Interviewer: The target is a NUDIX hydrolase from Chloroflexota: MNPKSDQRIDDQERYLVVPRTLVFLFDEQDRVLLLKGAENKIRWAGLYNGIGGHVERGEDIIDAAYRELQEEAGISDVDLYFCCQITIDVSEQVGVMIFVFKGDCLNHKFTESPEGTLSWVHLDEIKSKPVVEDLPVLIPLIKAHKPTSPIIVGKYRYNKNGDLETLFR

The starting binder is a nanobody: QVQLVETGGGLVQAGGSLRLSCATSGFFRYVEAMGWYRQAPGKERELVASITRDGATRYADSVKGRFTISRDNAKNTISLEMNSLKPDDTAVYYCNIAWRWTGGFSNWGQGTQVTVSS

Computed backbone of the complex, before any changes:
């Protein structure tokens, strides 16, 4: 028996997920570090977004979170902790699992990302900036999370009207 | 599998036309924006054209007036109509997407080769 067939890893009916990380850094002035995509680059849409990316072969989610933070912002001197996992069903057979990390950053230094422009955005300004759709709901939850709190579990879906529904518990 | 499948490439003489297509597996409700990119040998991959969920389009200066991006929500496809092709347009063309949620990045497809002979 083929080990892949026995575990049904290559079976088209098995639900598969793409693992991704997302990193939010907060400072002492209630600002969060966000990345605004460049119009001519891969994150183009002109929207503020988080720092993150795919988990690569050979990495765990912690490895990936630190790697993405270093690659996109040049930051390596913060402690990250895992606080939230979000599941998004993209199709009947494929989804995305996002592993969200939080950190406090007192050193406001960063290097510019090839993906876009980094900036510290005050939490009160999130709703007034061009942000990806879930940020206004997600950021307050992550900001309020403490290391001793239970892991937040989230699920996203879009209803028949095209509205984003976010469920957290 | 979350996949983007590019088709429509080929060999064409300068001044000719091609239409590229990128099929998605019903993703459009989750997509904020889509784009076509190209990579010529020895060069970096560059954005050629993009279209947002609301229909706004953007083009690289080198293709303005010659290329047209469009989307078909019923078929879950995006297309790039390429007219007045030049040898400098020779490249592998890729489609890609930006997701509607935080940290959403797209996967690259395998691409489709476009070759423009002089």
């Amino acid at each position: 028996m083929n080990p892949k067939s026995d575990q049904r890893i290559d079976d088209q009916e098995r639900y598969l997920v793409v693992p991704r990380t997302l990193v939010f850094l907060f400072d002492e002035q209630d600002r969060v570090l966000l990345l605004k995509g460049a119009e001519n680059k891969i994150r183009w849409a002109g929207l503020y977004n988080g720092i993150g990316g795919h988990v690569e072969r050979g990495e765990d989610i912690i490895d990936a979170a630190y790697r993405e933070l270093q690659e996109e912002a040049g930051i390596s001197d913060v402690d990250l902790y895992f606080c939230c996992q979000i599941t998004i069903d993209v199709s009947e057979q494929v989804g995305v699992m996002i592993f969200v990390f939080k950190g406090d950053c007192l050193n406001h230094k960063f290097t510019e990302s090839p993906e876009g422009t980094l900036s510290w955005v005050h939490l009160d300004e999130i709703k007034s900036k061009p942000v990806v759709e879930d940020l206004p709901v997600l950021i307050p939850l992550i900001k309020a999370h403490k290391p001793t709190s239970p892991i937040i579990v989230g699920k996203y879906r879009y209803n028949k009207n095209g509205d984003l529904e976010t469920l957290f518990r | 599998q979350v996949q983007l499948v590019e088709t429509g490439g080929g060999l064409v003489q300068a001044g000719g036309s091609l239409r590229l297509s990128c099929a998605t597996s019903g993703f459009f409700r989750y997509v904020e924006a889509m784009g076509w990119y190209r990579q010529a040998p020895g060069k970096e991959r560059e954005l050629v054209a993009s279209i947002t969920r609301d229909g706004a389009t953007r083009y690289a200066d080198s293709v303005k007036g010659r290329f047209t991006i469009s989307r078909d929500n019923a078929k879950n496809t995006i297309s790039l109509e390429m007219n007045s092709l030049k040898p400098d347009d020779t490249a592998v063309y890729y489609c890609n997407i930006a997701w509607r949620w935080t940290g959403g990045f797209s996967n690259w497809g395998q691409g489709t080769q476009v070759t423009v002979s002089s």

Where do they meet?

Designer: Every structure and outcome here is computed, not measured. The binder's CDR3 loop lies against a hydrophobic patch that includes target Leu22, Ile88 and Val96, near the charged Arg20, Glu133 and Asp134. CDR1 meets target Val90 and Tyr158, while CDR2 and part of the framework face the target loop from Glu39 to Trp44.

Interviewer: What happens with Arg100Lys and Phe105Lys in CDR3?

Designer: Predicted affinity falls sharply. Binder Arg100 forms a salt bridge with target Glu133, rests against Tyr158 and hydrogen-bonds to the Gly162 backbone, while binder Phe105 lies against target Arg20 and Arg43. Lysine lacks arginine's branched hydrogen-bonding group and may be repelled by those arginines, but the mutant has no reliable pose to inspect.

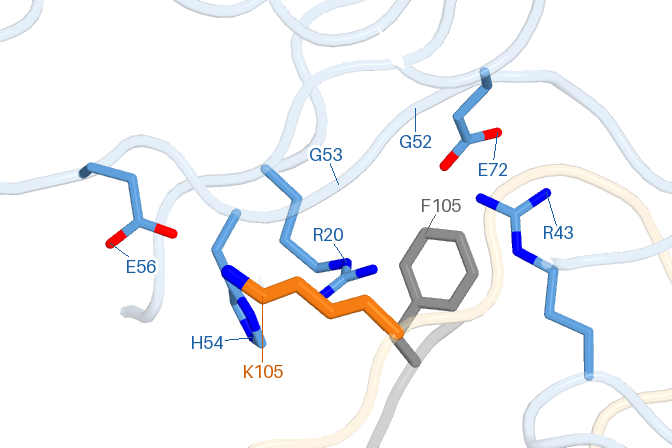
Phe105Lys, with the old side chain gray, the new one orange, and target residues including Arg20 and Arg43 blue. In every panel, a dashed line is a polar contact in that particular model; some don't hold up in repeat predictions, and the text doesn't count them.

Interviewer: And Ile51Arg in CDR2 with Thr102Pro in CDR3?

Designer: That mutant scores far below the start and cannot be placed confidently. Binder Ile51 has no consistent target contact, but Thr102 hydrogen-bonds to target Asp134 through both backbone and side chain. Proline can donate neither bond, a plausible cost, though either swap could be responsible.

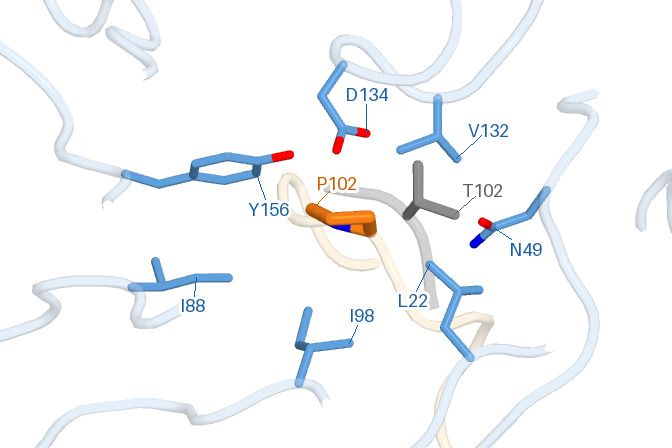
Thr102Pro among target Leu22, Val132 and Asp134.

Interviewer: What about Glu32Asn in CDR1?

Designer: Predicted affinity is essentially unchanged, so the start stays. Binder Glu32 rests on target Leu47, whereas asparagine only grazes that residue and Ala45. The negative charge seems dispensable.

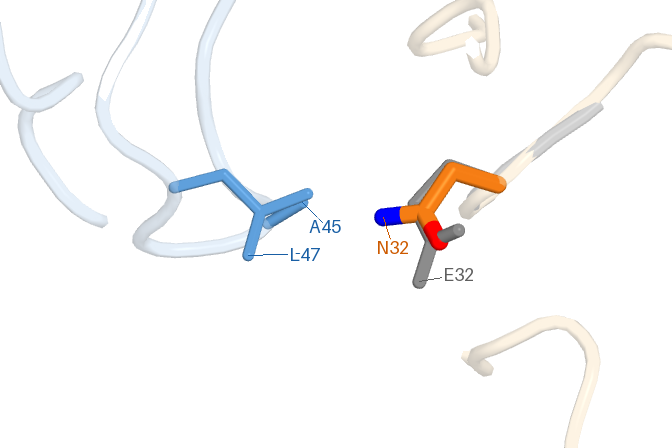
Glu32Asn beside target Ala45 and Leu47.

Interviewer: How do Thr102Ser and Phe105Leu fare in CDR3?

Designer: The mutant is predicted to bind better and becomes the best design so far. Serine keeps both hydrogen bonds to target Asp134 and still touches Leu22 and Leu135. Leucine stays against target Arg43, and its backbone bonds to Arg20. Smaller side chains may seat the loop more comfortably, but neither swap can be credited alone.

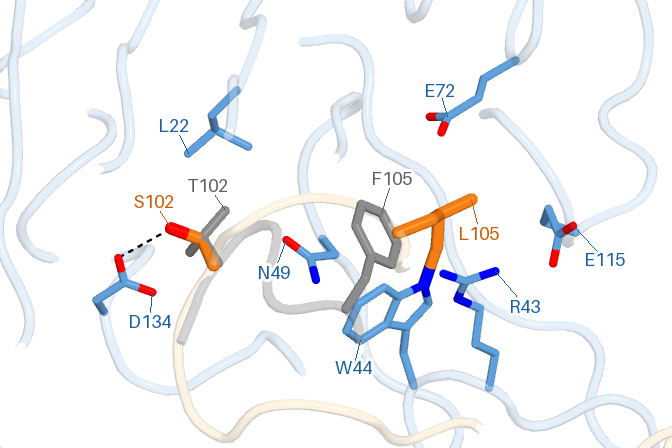
Thr102Ser and Phe105Leu with target Leu22, Arg43 and Asp134.

Interviewer: Suppose that design takes Arg100Ser, Ser106Leu and Asn107Thr in CDR3.

Designer: The combination is computed to be strongly unfavorable, with no dependable pose. Serine cannot reproduce arginine's salt bridge to target Glu133. Binder Asn107 contacts target His54 and binder Ser106 skims target Arg20, so those swaps may contribute too.

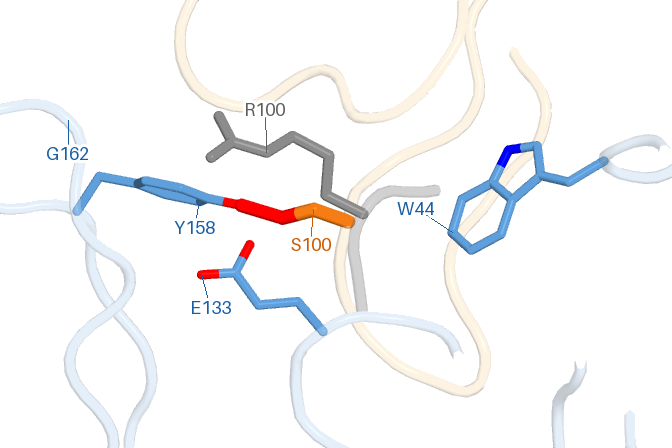
Arg100Ser near target Glu133, Tyr158 and Gly162.

Interviewer: What does Glu32Arg do in CDR1?

Designer: Predicted affinity falls. Glutamate lies against target Leu47, while the arginine mutant's placement is uncertain. Since asparagine is tolerated here, the likelier trouble is added length or positive charge near target Arg43.

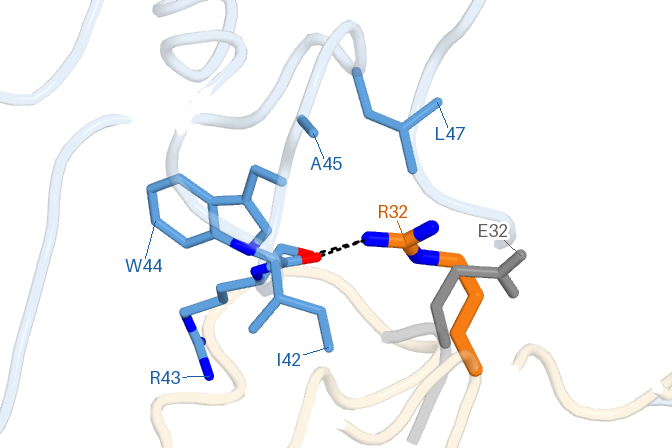
Glu32Arg with target Arg43, Trp44 and Leu47.

Interviewer: And Ser50Pro and Arg58Lys in CDR2, with Trp101Phe in CDR3?

Designer: Predicted affinity rises, and all three carry forward. Binder Ser50 has no stable partner, but proline meets target Trp44. Lysine replaces a hydrogen bond to the target Glu39 backbone with a salt bridge to that residue. Tryptophan touches target Ile88, Tyr156 and Tyr158; phenylalanine gives up Tyr158 but adds Val90, Val96 and Ile98. The smaller ring may fit this hydrophobic patch better, though its share of the gain is unknown.

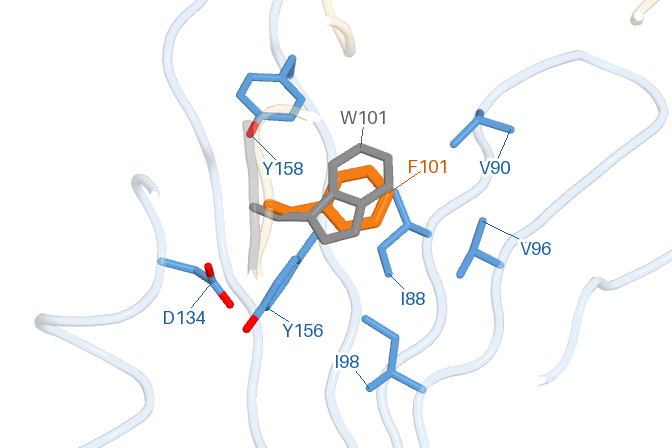
Trp101Phe among target Ile88, Val90, Val96, Ile98 and Tyr156.

Interviewer: What about its neighbor, with Trp99Tyr?

Designer: It scores level with the best design so far and is not kept. Either ring covers target Val90. Elsewhere, binder Phe27 gains a backbone hydrogen bond with target Val90, while binder Tyr30 loses its bond to target Asp89 and binder Lys58 loses its salt bridge. These changes may cancel out.

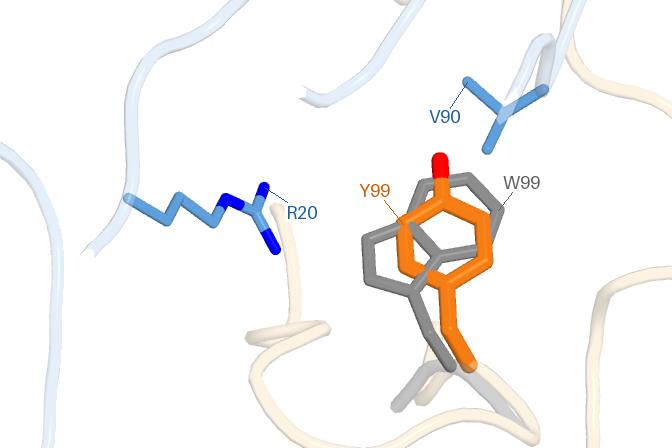
Trp99Tyr beside target Arg20 and Val90.

Interviewer: And combining Glu32Arg, Trp99Tyr and Arg100Lys?

Designer: That mutant is predicted to bind far worse, and its pose is unresolved. Alone, the tyrosine is neutral and Glu32Arg unfavorable. The larger drop here suggests that lysine poorly replaces binder Arg100 against target Glu133 and Gly162, although the swaps may interact.

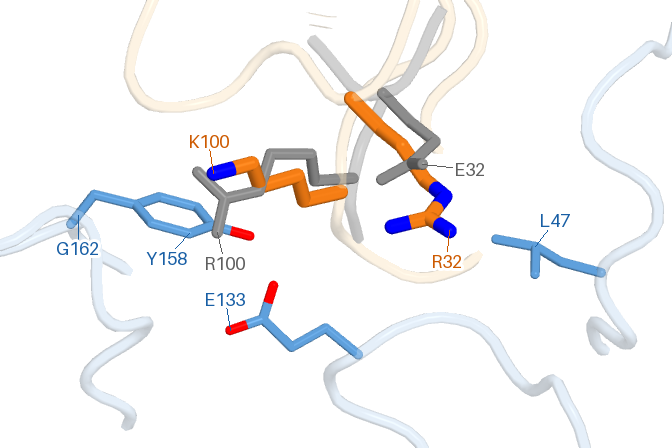
Arg100Lys and Glu32Arg with target Leu47, Glu133, Tyr158 and Gly162.

Interviewer: How does Ser102His do in CDR3?

Designer: It is far inferior by the score. Histidine retains serine's bonds to target Asp134, adds bonds to Asn49 and Arg20, and reaches Ile98 and Val132. Yet binder Val2, Tyr30 and Tyr37 each lose a contact elsewhere. I infer that fitting a bulky ring here disturbs the wider interface, so more local contacts need not mean a better design.

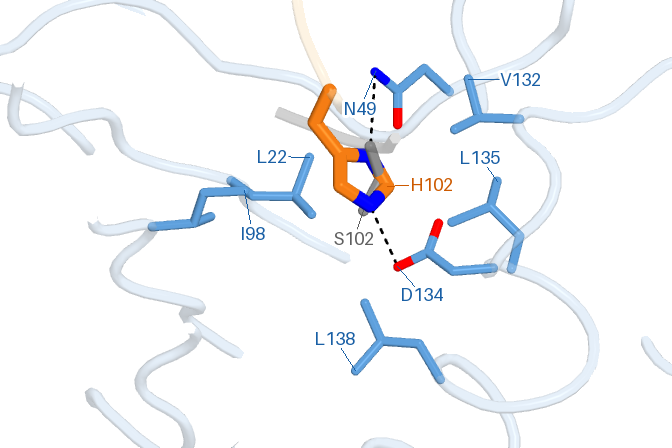
Ser102His among target Leu22, Asn49, Ile98 and Asp134.

Interviewer: What of Gly35Ser in CDR1 with Thr52Ile in CDR2?

Designer: The pair scores below the best design so far. Serine, like glycine, only brushes target Ile42, while isoleucine makes a new contact with it. The binder shifts, however, separating its Tyr37 from a hydrogen bond with target Ile42, its Leu47 from target Asn40, and its Lys58 from the salt bridge with target Glu39. The added bulk may prevent a close fit along this loop.

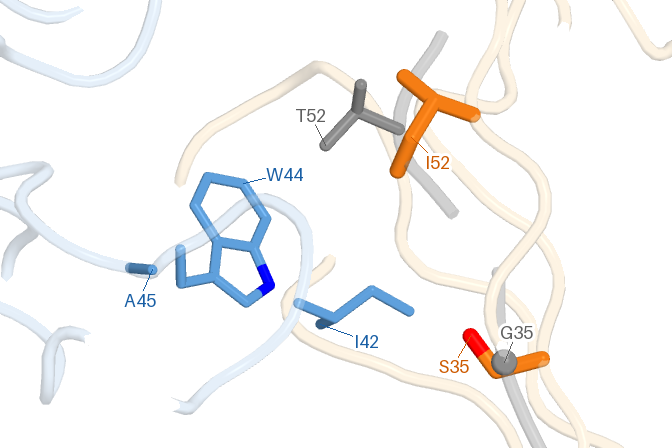
Thr52Ile and Gly35Ser near target Ile42, Trp44 and Ala45.

Interviewer: And Gly26Ala in CDR1?

Designer: This swap is computed to be favorable and joins the best design so far. Glycine grazes target Val90, and alanine adds only a light touch on Ser91. Next door, binder Phe27 gains a backbone hydrogen bond with target Val90 and contact with Glu92, though binder Tyr30 and Arg100 each lose a hydrogen bond. Alanine may steady the loop, being less flexible. The same Phe27 contacts appear in mutants that do not improve, so they cannot fully explain it.

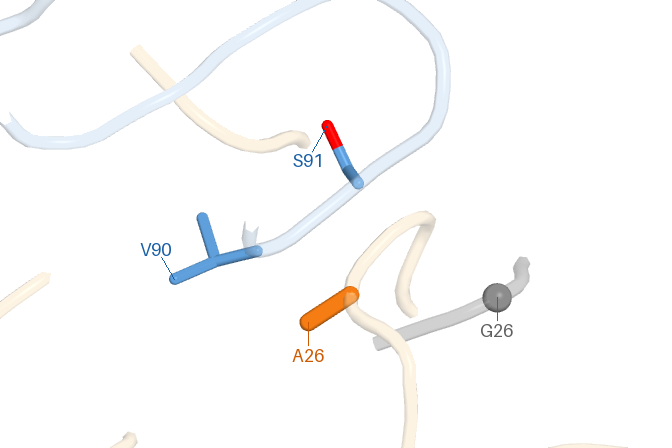
Gly26Ala beside target Val90 and Ser91.

Interviewer: What comes of Ala33Lys in CDR1 with Arg100Ile and Gly103Asp in CDR3?

Designer: Predicted affinity falls steeply, leaving no trustworthy pose. Isoleucine cannot make arginine's polar side-chain contacts. Binder Ala33 lies just beside target Ile42, and binder Gly103 bonds through its backbone to target Arg20, so larger, charged residues might crowd either spot.

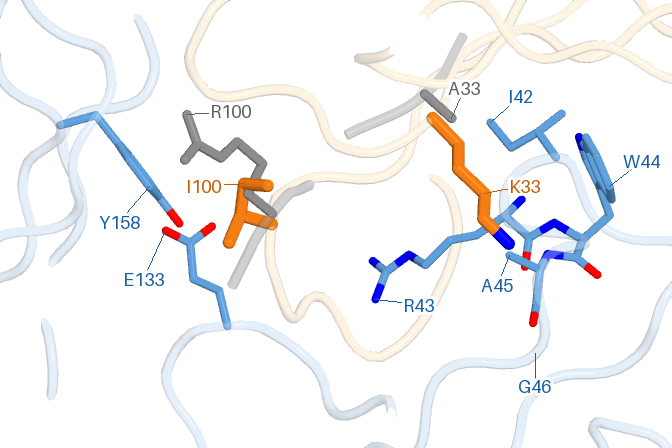
Arg100Ile and Ala33Lys with target Ile42, Glu133 and Tyr158.

Interviewer: How about Phe27Trp in CDR1?

Designer: The score hardly moves, and phenylalanine stays. Both residues bond to the target Val90 backbone and lie along Val90, Ser91 and Glu92. Tryptophan also reaches target Asp89, but binder Tyr30 loses contact there, so the larger ring seems mostly to redistribute contacts.

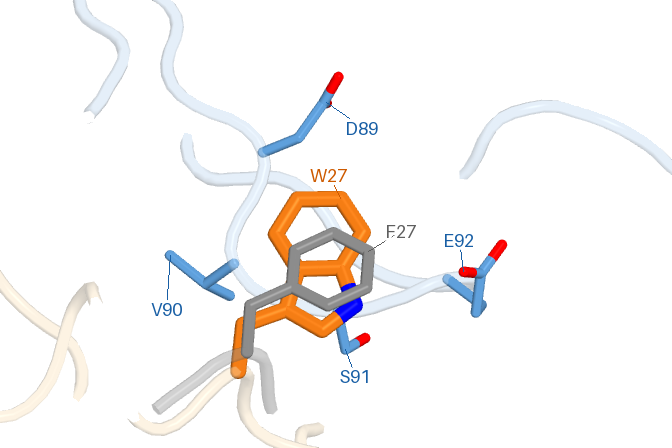
Phe27Trp along target Asp89, Val90, Ser91 and Glu92.

Interviewer: And Ser102Gln with Gly103Pro in CDR3?

Designer: The mutant is predicted to bind much worse. Glutamine touches target Val132 but loses serine's bonds to Asp134. Proline presses against target Arg20, Leu22 and Ile98 but loses glycine's backbone bond to Arg20. The new packing apparently cannot repay those hydrogen bonds.

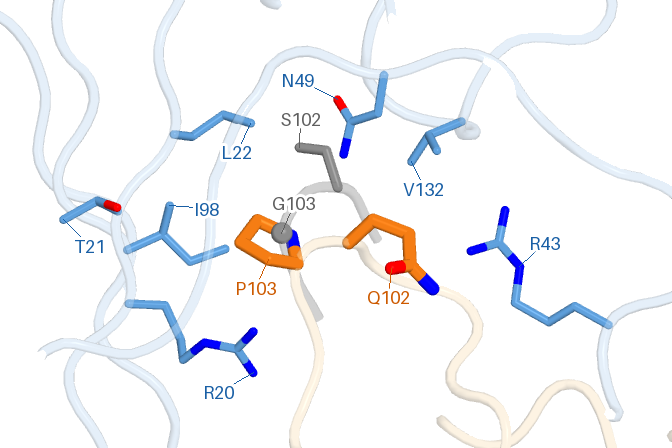
Ser102Gln and Gly103Pro among target Arg20, Leu22, Ile98 and Val132.

Interviewer: What about Tyr30Arg in CDR1 with Arg100Tyr in CDR3?

Designer: Together they score far below the best design so far, without a convincing pose. Binder Tyr30 spreads across target Ile88, Asp89, Val90, Arg157 and Tyr158, a surface that may prefer a ring to a positive charge. Tyrosine at binder position 100 cannot form the salt bridge to target Glu133. Either loss could matter.

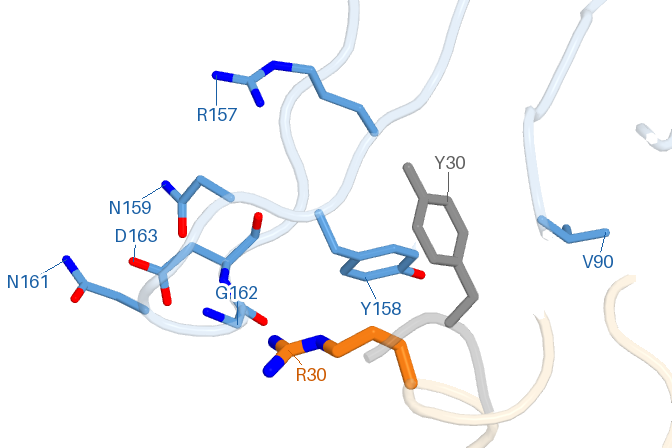
Tyr30Arg near target Val90, Arg157 and Tyr158.

Interviewer: Which design is best overall?

Designer: The one carrying Gly26Ala, Ser50Pro, Arg58Lys, Trp101Phe, Thr102Ser and Phe105Leu. It is predicted to bind far better than the start, with a confidently modelled interface.

Its sequence is: QVQLVETGGGLVQAGGSLRLSCATSAFFRYVEAMGWYRQAPGKERELVAPITRDGATKYADSVKGRFTISRDNAKNTISLEMNSLKPDDTAVYYCNIAWRFSGGLSNWGQGTQVTVSS

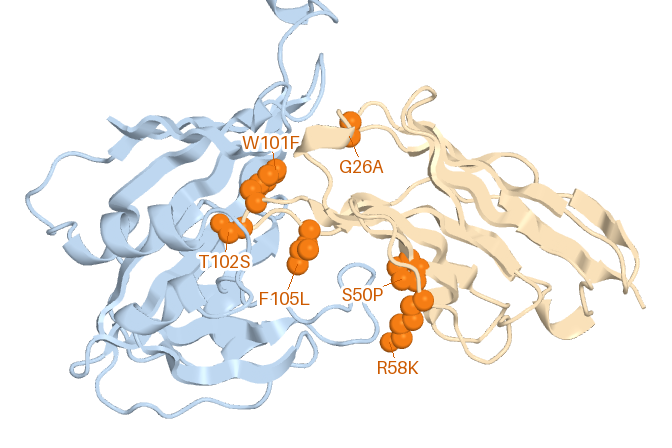
The whole complex, with the target pale blue, the binder pale orange and side chains that differ from the start as orange spheres.

Interviewer: So what does this target want from a binder?

Designer: The predictions favor an interface centered on CDR3. Binder Arg100 pairs with target Glu133, and every mutant replacing it scores far lower, though always alongside other swaps. Binder Phe101 supplies a compact ring for the patch around target Ile88 and Val96. Small residues follow, with binder Ser102 hydrogen-bonding to target Asp134, and the backbones of binder Gly103 and Leu105 bonding to target Arg20.

Around that core, the predictions favor alanine at binder position 26 and retain aromatics at 27, 30 and 99 around target Val90. Binder Pro50 and Lys58, favorable as a group with Phe101, both end up against target Trp44. The changes to avoid are arginine at binder position 32 and bulk at 102. Combined swaps also argue against proline at 102 or 103, lysine at 105, and enlarging 35 and 52 together.